# Redesigning a minibinder for an HPt domain

The target is an HPt domain-containing protein from Marispirochaeta aestuarii.

Target sequence: METPFNQSMLQEIYEGDTDLFMELMEMVQNRVFDDMEEIRTLIRRNEHRQLRHKVHQTKSMLVSIAAGPSVSAAENLEAAVREGRDAEYSSLFSSLVFEIRALIAYYKEGNWRSHF

Starting minibinder: MRKVTKEEKKRVLEAFKELLKKYLGGYDEEKGEPIVEPDKTMDNFDKWFDDLMEVVDKITDSEEIKAWIDIQIAKLIVAIFKTRREQRKKLAQ

The two are predicted to dock like this:
Amino acid sequence: METPFNQSMLQEIYEGDTDLFMELMEMVQNRVFDDMEEIRTLIRRNEHRQLRHKVHQTKSMLVSIAAGPSVSAAENLEAAVREGRDAEYSSLFSSLVFEIRALIAYYKEGNWRSHF
Amino acid sequence: MRKVTKEEKKRVLEAFKELLKKYLGGYDEEKGEPIVEPDKTMDNFDKWFDDLMEVVDKITDSEEIKAWIDIQIAKLIVAIFKTRREQRKKLAQ
Repeated sequence: METPFNQSMLQEIYEGDTDLFMELMEMVQNRVFDDMEEIRTLIRRNEHRQLRHKVHQTKSMLVSIAAGPSVSAAENLEAAVREGRDAEYSSLFSSLVFEIRALIAYYKEGNWRSHF
Repeated sequence: MRKVTKEEKKRVLEAFKELLKKYLGGYDEEKGEPIVEPDKTMDNFDKWFDDLMEVVDKITDSEEIKAWIDIQIAKLIVAIFKTRREQRKKLAQ
């Protein structure tokens, strides 16, 4: 099973500073599920411009914690929104939520420290 | 497929500096790092992110350059947290 974090990117961005990484993870944990509910609402209301903006913002936060699989899921949703492929929004959004739950579960287990 | 030019990188850096002056306390030219006011940086995050997205859209529509810009945004976010932490340590002394 692939880890939810890109090890080489973690090392490049944080340079072994696990306390800094933990600060960024705290910020993500404190807001990411509220952000997911906002995205869900924007999909239901078909608010294209706001949806595109919020998905991109979410992707940027996930890149900052080197969350490779979650970033890929966000990129897929972002591309669908950019291209107006709205039949795919719900499925791609569910994939994004799944990857975010997996990364947070992995983070709480503590094994991410082996990548530092 | 084309690579990010030195001129494009410079334009992105200057745009980041202008946003930092507007929202976050400025940019330390000597260190090459943001100047971050304690307790203010993330209060404005959504707003400065909106402005940043507008600047990025004006610089390029190339996917290769956009991917590089996404990495620079991530590094900026982390640098803001790092600078904020250093400032908190100084205030506690």

All structures here are modeled, and every effect on binding is a prediction drawn from them, not a measurement.

## Helix 2 and the start of helix 3

The first trial is F45Y, in the binder's second helix, where Phe45 rests against the target's Gln57 and Met61. Computed binding is essentially unchanged, so the starting design remains the current lead. Tyr45 only grazes Gln57 and Ser60, which suggests that the original packing contributes little.

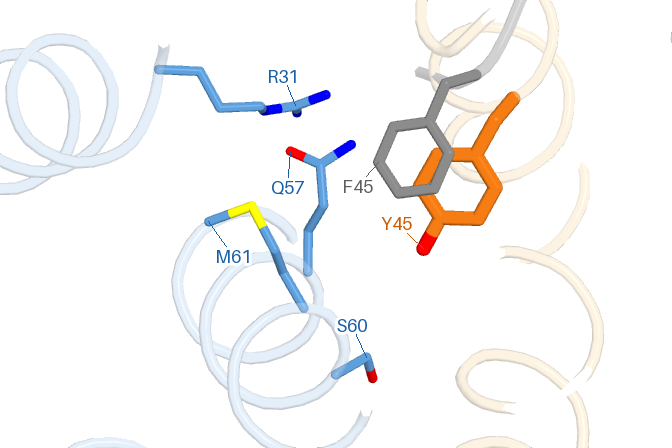
F45Y beside the target's Arg31, Gln57, Ser60 and Met61, with the old side chain gray, the new one orange and target residues blue. These views use one predicted model apiece and draw its polar contacts as dashes; the discussion ignores those that don't recur across predictions.

Next, E63K reverses a charge in the binder's third helix, where Glu63 lightly brushes the target's Arg82. Predicted affinity is lower, and the replacement is dropped. Lys63 finds no lasting partner, while the binder's Asp46 loses its salt bridge to the target's Arg31 and the binder's Met53 leaves the target's His53. A positive charge near an arginine may be unwelcome, though the local contacts do not explain these distant losses.

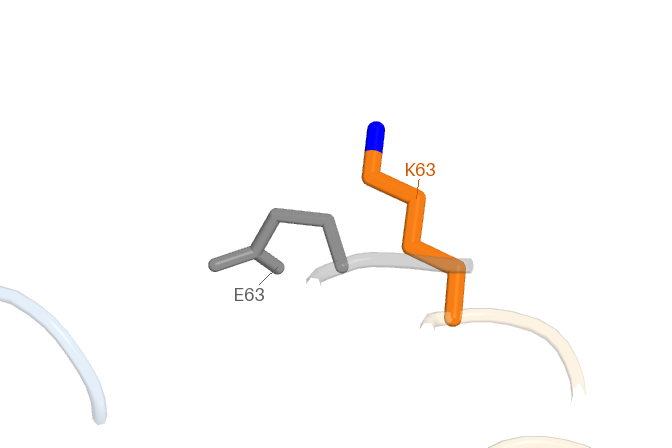
E63K, with the old binder laid onto the new pose and no target residue close enough to draw.

F45W puts a larger ring in place of the binder's Phe45, the neighbor of the target's Gln57 and Met61. Computed binding goes down. Trp45 keeps Gln57 but trades Met61 for Arg31. Since tyrosine also gives up Met61 at no evident cost, the likelier problem is the bulk of tryptophan beside Arg31. Phenylalanine stays.

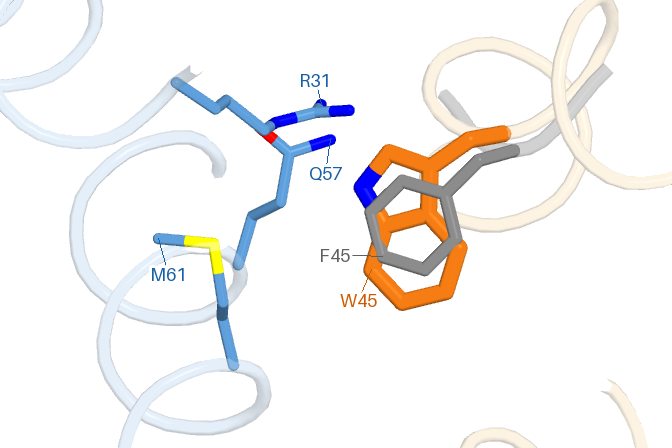
F45W with the target's Arg31, Gln57 and Met61.

## The face of helix 3 and its neighbors

V78L/F81W enlarges two hydrophobic residues of the binder's third helix. Val78 lies against the target's Ile13 and Tyr14, and Phe81 against Glu23, Leu24 and Met27. Predicted affinity holds level, and the pair is not kept. Both new residues retain those partners, Leu78 also reaches Leu24, and the binder's Asp70 gains a hydrogen bond to the target's Ser60. This largely nonpolar patch seems to accept extra bulk without rewarding it.

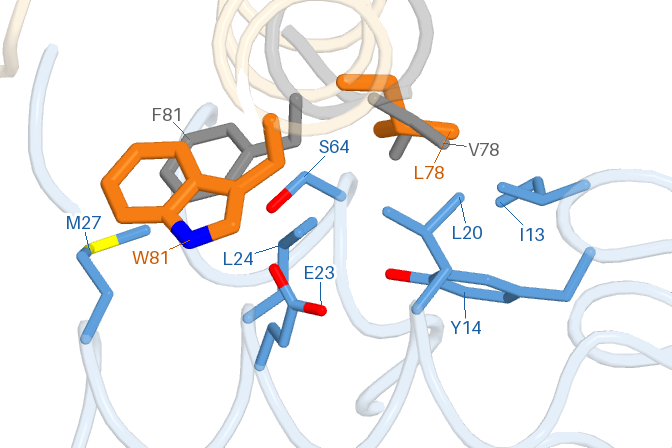
V78L/F81W among the target's Ile13, Tyr14, Leu20, Glu23, Leu24, Met27 and Ser64.

In the same helix, D70S removes an aspartate that forms a hydrogen bond with the target's His56 and a salt bridge with its Lys59. Computed binding goes up sharply, and this design becomes the current lead. Ser70 hydrogen-bonds to the target's Ser60 instead, and the binder's Met53 comes away from His56. A salt bridge is not automatically an asset, because a carboxylate pays heavily for shedding water as an interface closes. A small, neutral hydroxyl plausibly fits here at less cost.

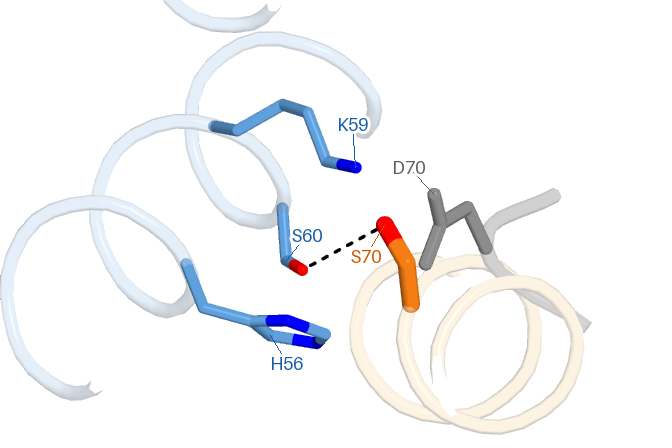
D70S with the target's His56, Lys59 and Ser60.

One turn along, A74G strips the methyl group from the binder's Ala74, which sits against the target's Val63 and Ser64. Predicted affinity is much lower, so alanine stays. Gly74 makes only glancing contact with Ser60, Val63 and Ser64, although the binder's Met53 returns to His56. Glycine probably leaves a gap, and its flexible backbone also tends to destabilize a helix.

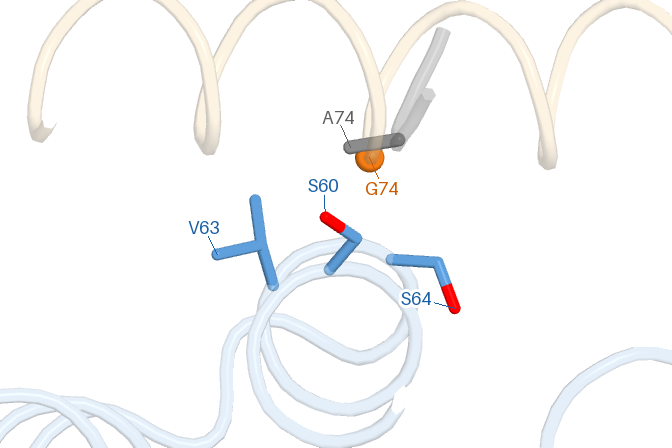
A74G with the target's Ser60, Val63 and Ser64.

F49W/F81V changes an aromatic residue on each of the binder's contacting helices. Phe49, in helix 2, lies on the target's His53, His56 and Gln57, while Phe81 covers Glu23, Leu24 and Met27. Computed binding falls steeply, and the pair is discarded. The variant has no reliable modeled placement on the target, so its contacts cannot be read. Tryptophan might crowd one site or valine underfill the other, but the trial cannot separate them.

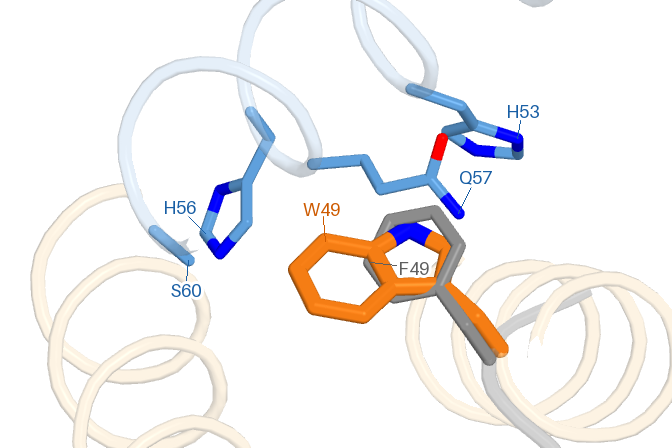
F49W near the target's His53, His56, Gln57 and Ser60, with the variant laid onto the earlier design's pose.

The next trial, S70R/R85Q, alters two polar contacts of helix 3: the hydrogen bond from Ser70 to the target's Ser60, and the salt bridge from Arg85 to Asp17 in a target loop. Predicted affinity is far lower, and the current lead stands. Again, how the variant would dock is uncertain. Arg70 would bring a long, positive side chain near the target's Lys59, and Gln85 cannot form a salt bridge. Either or both could be responsible.

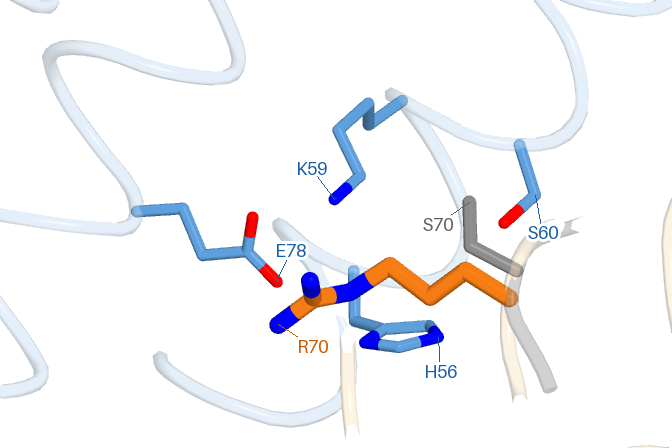
S70R near the target's His56, Lys59, Ser60 and Glu78, with the variant laid onto the earlier design's pose.

K58E/A74S pairs a charge reversal at the binder's Lys58, a helix 2 residue with no stable target contact, with a hydroxyl added to Ala74, which touches the target's Val63 and Ser64. Computed binding goes up, and both replacements enter the current lead. Ser74 keeps Val63 and forms a hydrogen bond to the backbone of the target's Ser60, while Glu58 still has no partner. In this model, the binder's Ser70 bonds to His56. The new backbone bond is an attractive explanation, but Glu58 could help through overall charge, and neither replacement is tested alone.

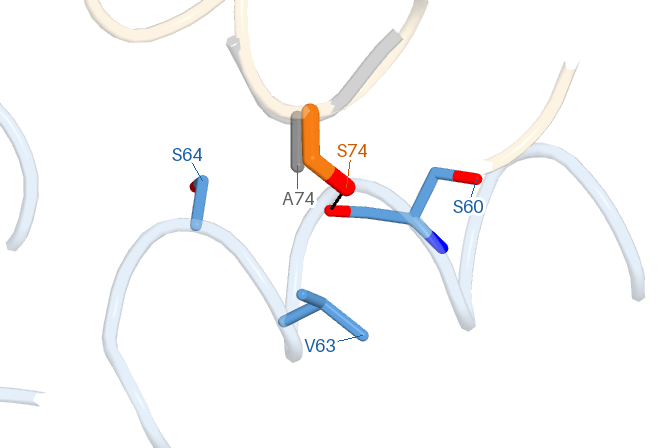
A74S with the target's Ser60, Val63 and Ser64.

K82P places proline in helix 3, where the binder's Lys82 lies against the target's Leu20. Down goes computed binding, by a wide margin, and lysine is retained. No trustworthy bound arrangement emerges. Proline lacks the amide hydrogen needed for a helical hydrogen bond, so it probably distorts the stretch that presents the binder's Phe81 and Arg85.

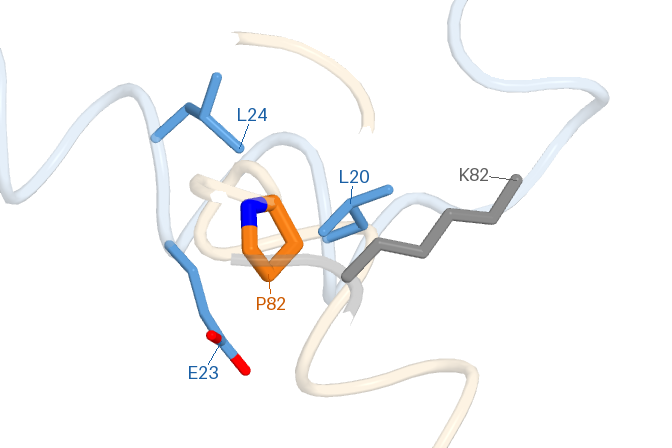
K82P near the target's Leu20, Glu23 and Leu24, with the variant laid onto the earlier design's pose.

## Around the target's His56 and Ser60

K66F/S74G makes two changes in helix 3. The binder's Lys66 sits near a like charge, the target's Arg52, while Ser74 bonds to the Ser60 backbone and touches Val63. Predicted affinity is lower, and the pair is set aside. Phe66 settles against the target's His56, and the binder's Ser70 switches its hydrogen bond from His56 to Ser60. Gly74 merely skims Ser60 and Ser64. Given the earlier A74G result, glycine is the stronger suspect, though this trial alone cannot show it.

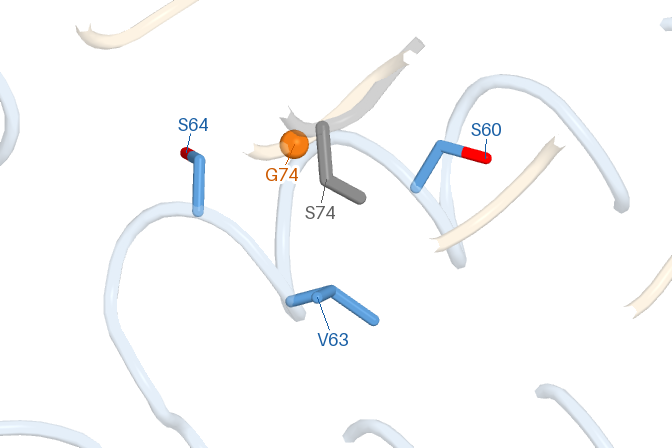
S74G with the target's Ser60, Val63 and Ser64.

F49M/I77V replaces the binder's Phe49, now on the target's His53 and Gln57, and shortens Ile77 in helix 3, which meets Met61 and Ser64. The result is a large drop in computed binding, and neither is kept. Met49 contacts His56, Gln57 and Ser60, and Val77 retains only Ser64. Elsewhere, the binder's Met42 leaves the target's Met27 and the binder's Asp57 loses its hydrogen bond to His53. Some things look favorable: the binder's Met53 and Val78 pick up His56 and Tyr14, respectively, and Lys66 moves away from Arg52. The two smaller side chains may let the helices settle into a poorer fit, but their separate effects are unknown.

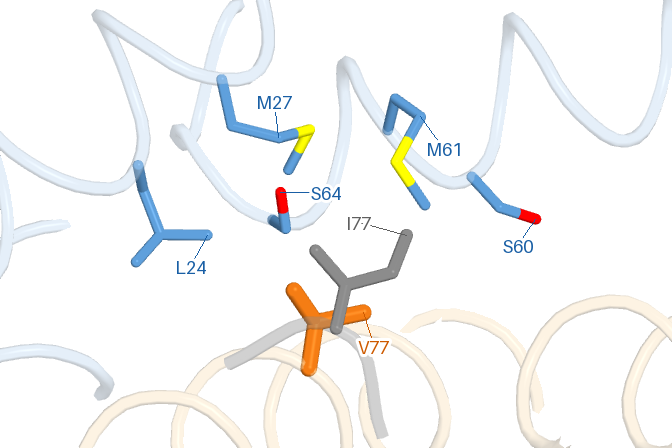
I77V with the target's Leu24, Met27, Ser60, Met61 and Ser64.

K66F is then tried alone, removing the binder's positive charge near the target's Arg52. Predicted affinity is about the same, so Lys66 stays. Phe66 again rests on His56, and the binder's Ser70 again shifts to Ser60. Relieving the apparent repulsion brings no net benefit, perhaps because water already screens it. This result also points to S74G as the cause of the decline with K66F/S74G.

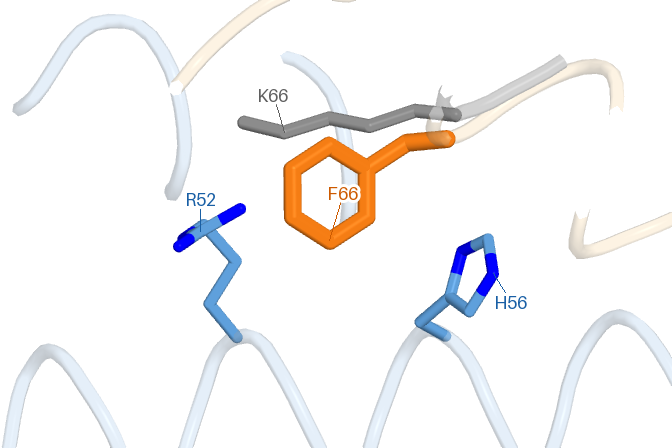
K66F with the target's Arg52 and His56.

K66F/A67D combines that replacement of the lysine near the target's Arg52 with an aspartate at the binder's Ala67, which has no persistent target contact. Computed binding hardly moves, leaving the current lead in place. Asp67 forms a salt bridge with the target's Lys59, Phe66 lies on His56, and Ser70 switches to Ser60 as before. However, the binder's Ser74 loses its backbone hydrogen bond, and its Glu63 comes close to the target's similarly charged Glu83. The gains and losses may simply cancel.

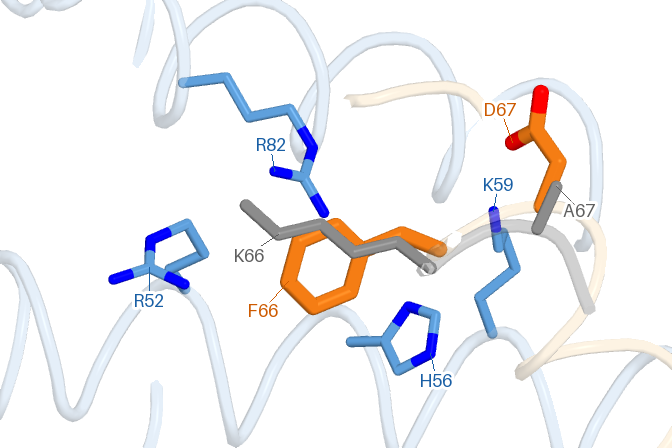
K66F/A67D with the target's Arg52, His56, Lys59 and Arg82.

## The Arg31 contact and positions off the interface

D46Q neutralizes the binder's Asp46 in helix 2, which forms a salt bridge with the target's Arg31 and a hydrogen bond with Gln57. Predicted affinity is lower, so aspartate remains. Gln46 preserves the hydrogen bond but not the salt bridge, and the binder's Ser70 lets go of His56. New contacts from the binder's Phe45 to Gln57 and from its Arg85 to the target's Asp19 evidently do not compensate. Unlike the aspartate at position 70, this one appears to be worth its charge.

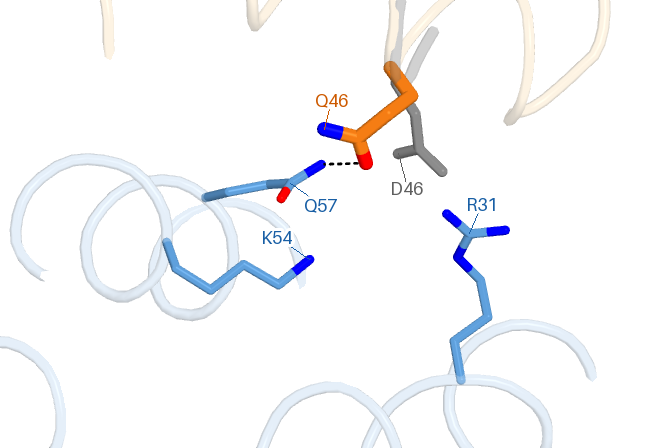
D46Q with the target's Arg31, Lys54 and Gln57.

K6E/I71V changes the binder's Lys6 in helix 1 and Ile71 in helix 3, neither of which has a regular contact with the target. There is no appreciable change in computed binding, and the pair is not adopted. Glu6 and Val71 also stay clear of the target, which probably explains the result, and the binder's Arg85 gains some packing against the target's Glu23.

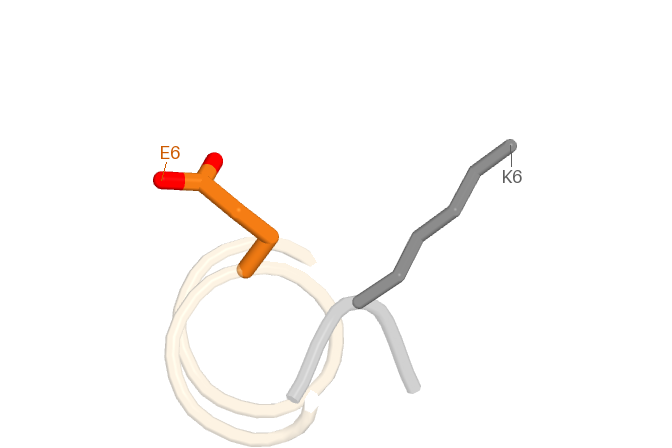
K6E, with no target residue close enough to draw.

## What this target wants from a binder

The best design carries K58E, D70S and A74S, and its predicted affinity is much higher than that of the starting design. Its interface is modeled with confidence.

Final minibinder: MRKVTKEEKKRVLEAFKELLKKYLGGYDEEKGEPIVEPDKTMDNFDKWFDDLMEVVDEITDSEEIKAWISIQISKLIVAIFKTRREQRKKLAQ

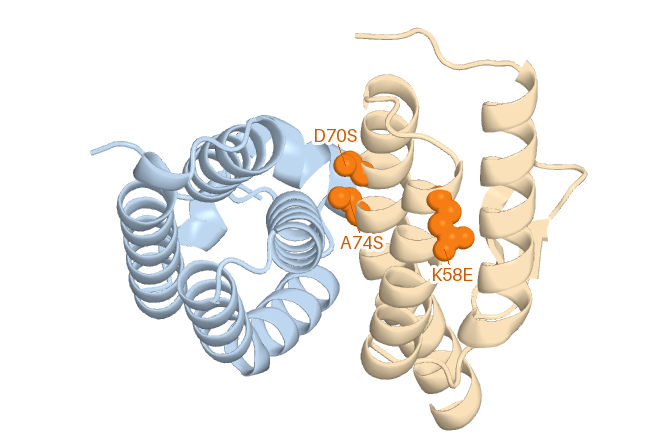
The whole final complex, with the target pale blue, the binder pale orange and side chains that differ from the start shown as orange spheres.

The predictions favor small polar side chains where helix 3 crosses the target's His56, Ser60 and Val63. Serine at binder position 70 has the clearest support, although its hydrogen-bond partner varies between models. Serine at 74 reaches the Ser60 backbone, but shares its credit with Glu58.

Around them, the favored design keeps substantial hydrophobic side chains: Phe49 on the target's His53 and Gln57, Ile77 on Met61 and Ser64, Val78 on Ile13, and Phe81 on Glu23, Leu24 and Met27. These positions were changed only in pairs, so their individual importance is uncertain. The binder's Met42, Met53 and Ile73 add further packing.

Among the charges, the predictions most directly support an acid at binder position 46, facing the target's Arg31. The final model also pairs the binder's Glu54 and Asp57 with the target's Arg49 and Arg52, and its Arg85 and Arg88 with the target's Asp17 and Glu23.

The predictions disfavor glycine at binder position 74, proline at 82, aspartate at 70, tryptophan at 45 and lysine at 63. Added bulk at 78 and 81, a ring at 66 and a salt bridge from 67 all leave computed binding about where it was, so a new contact is not in itself a sign of a better design.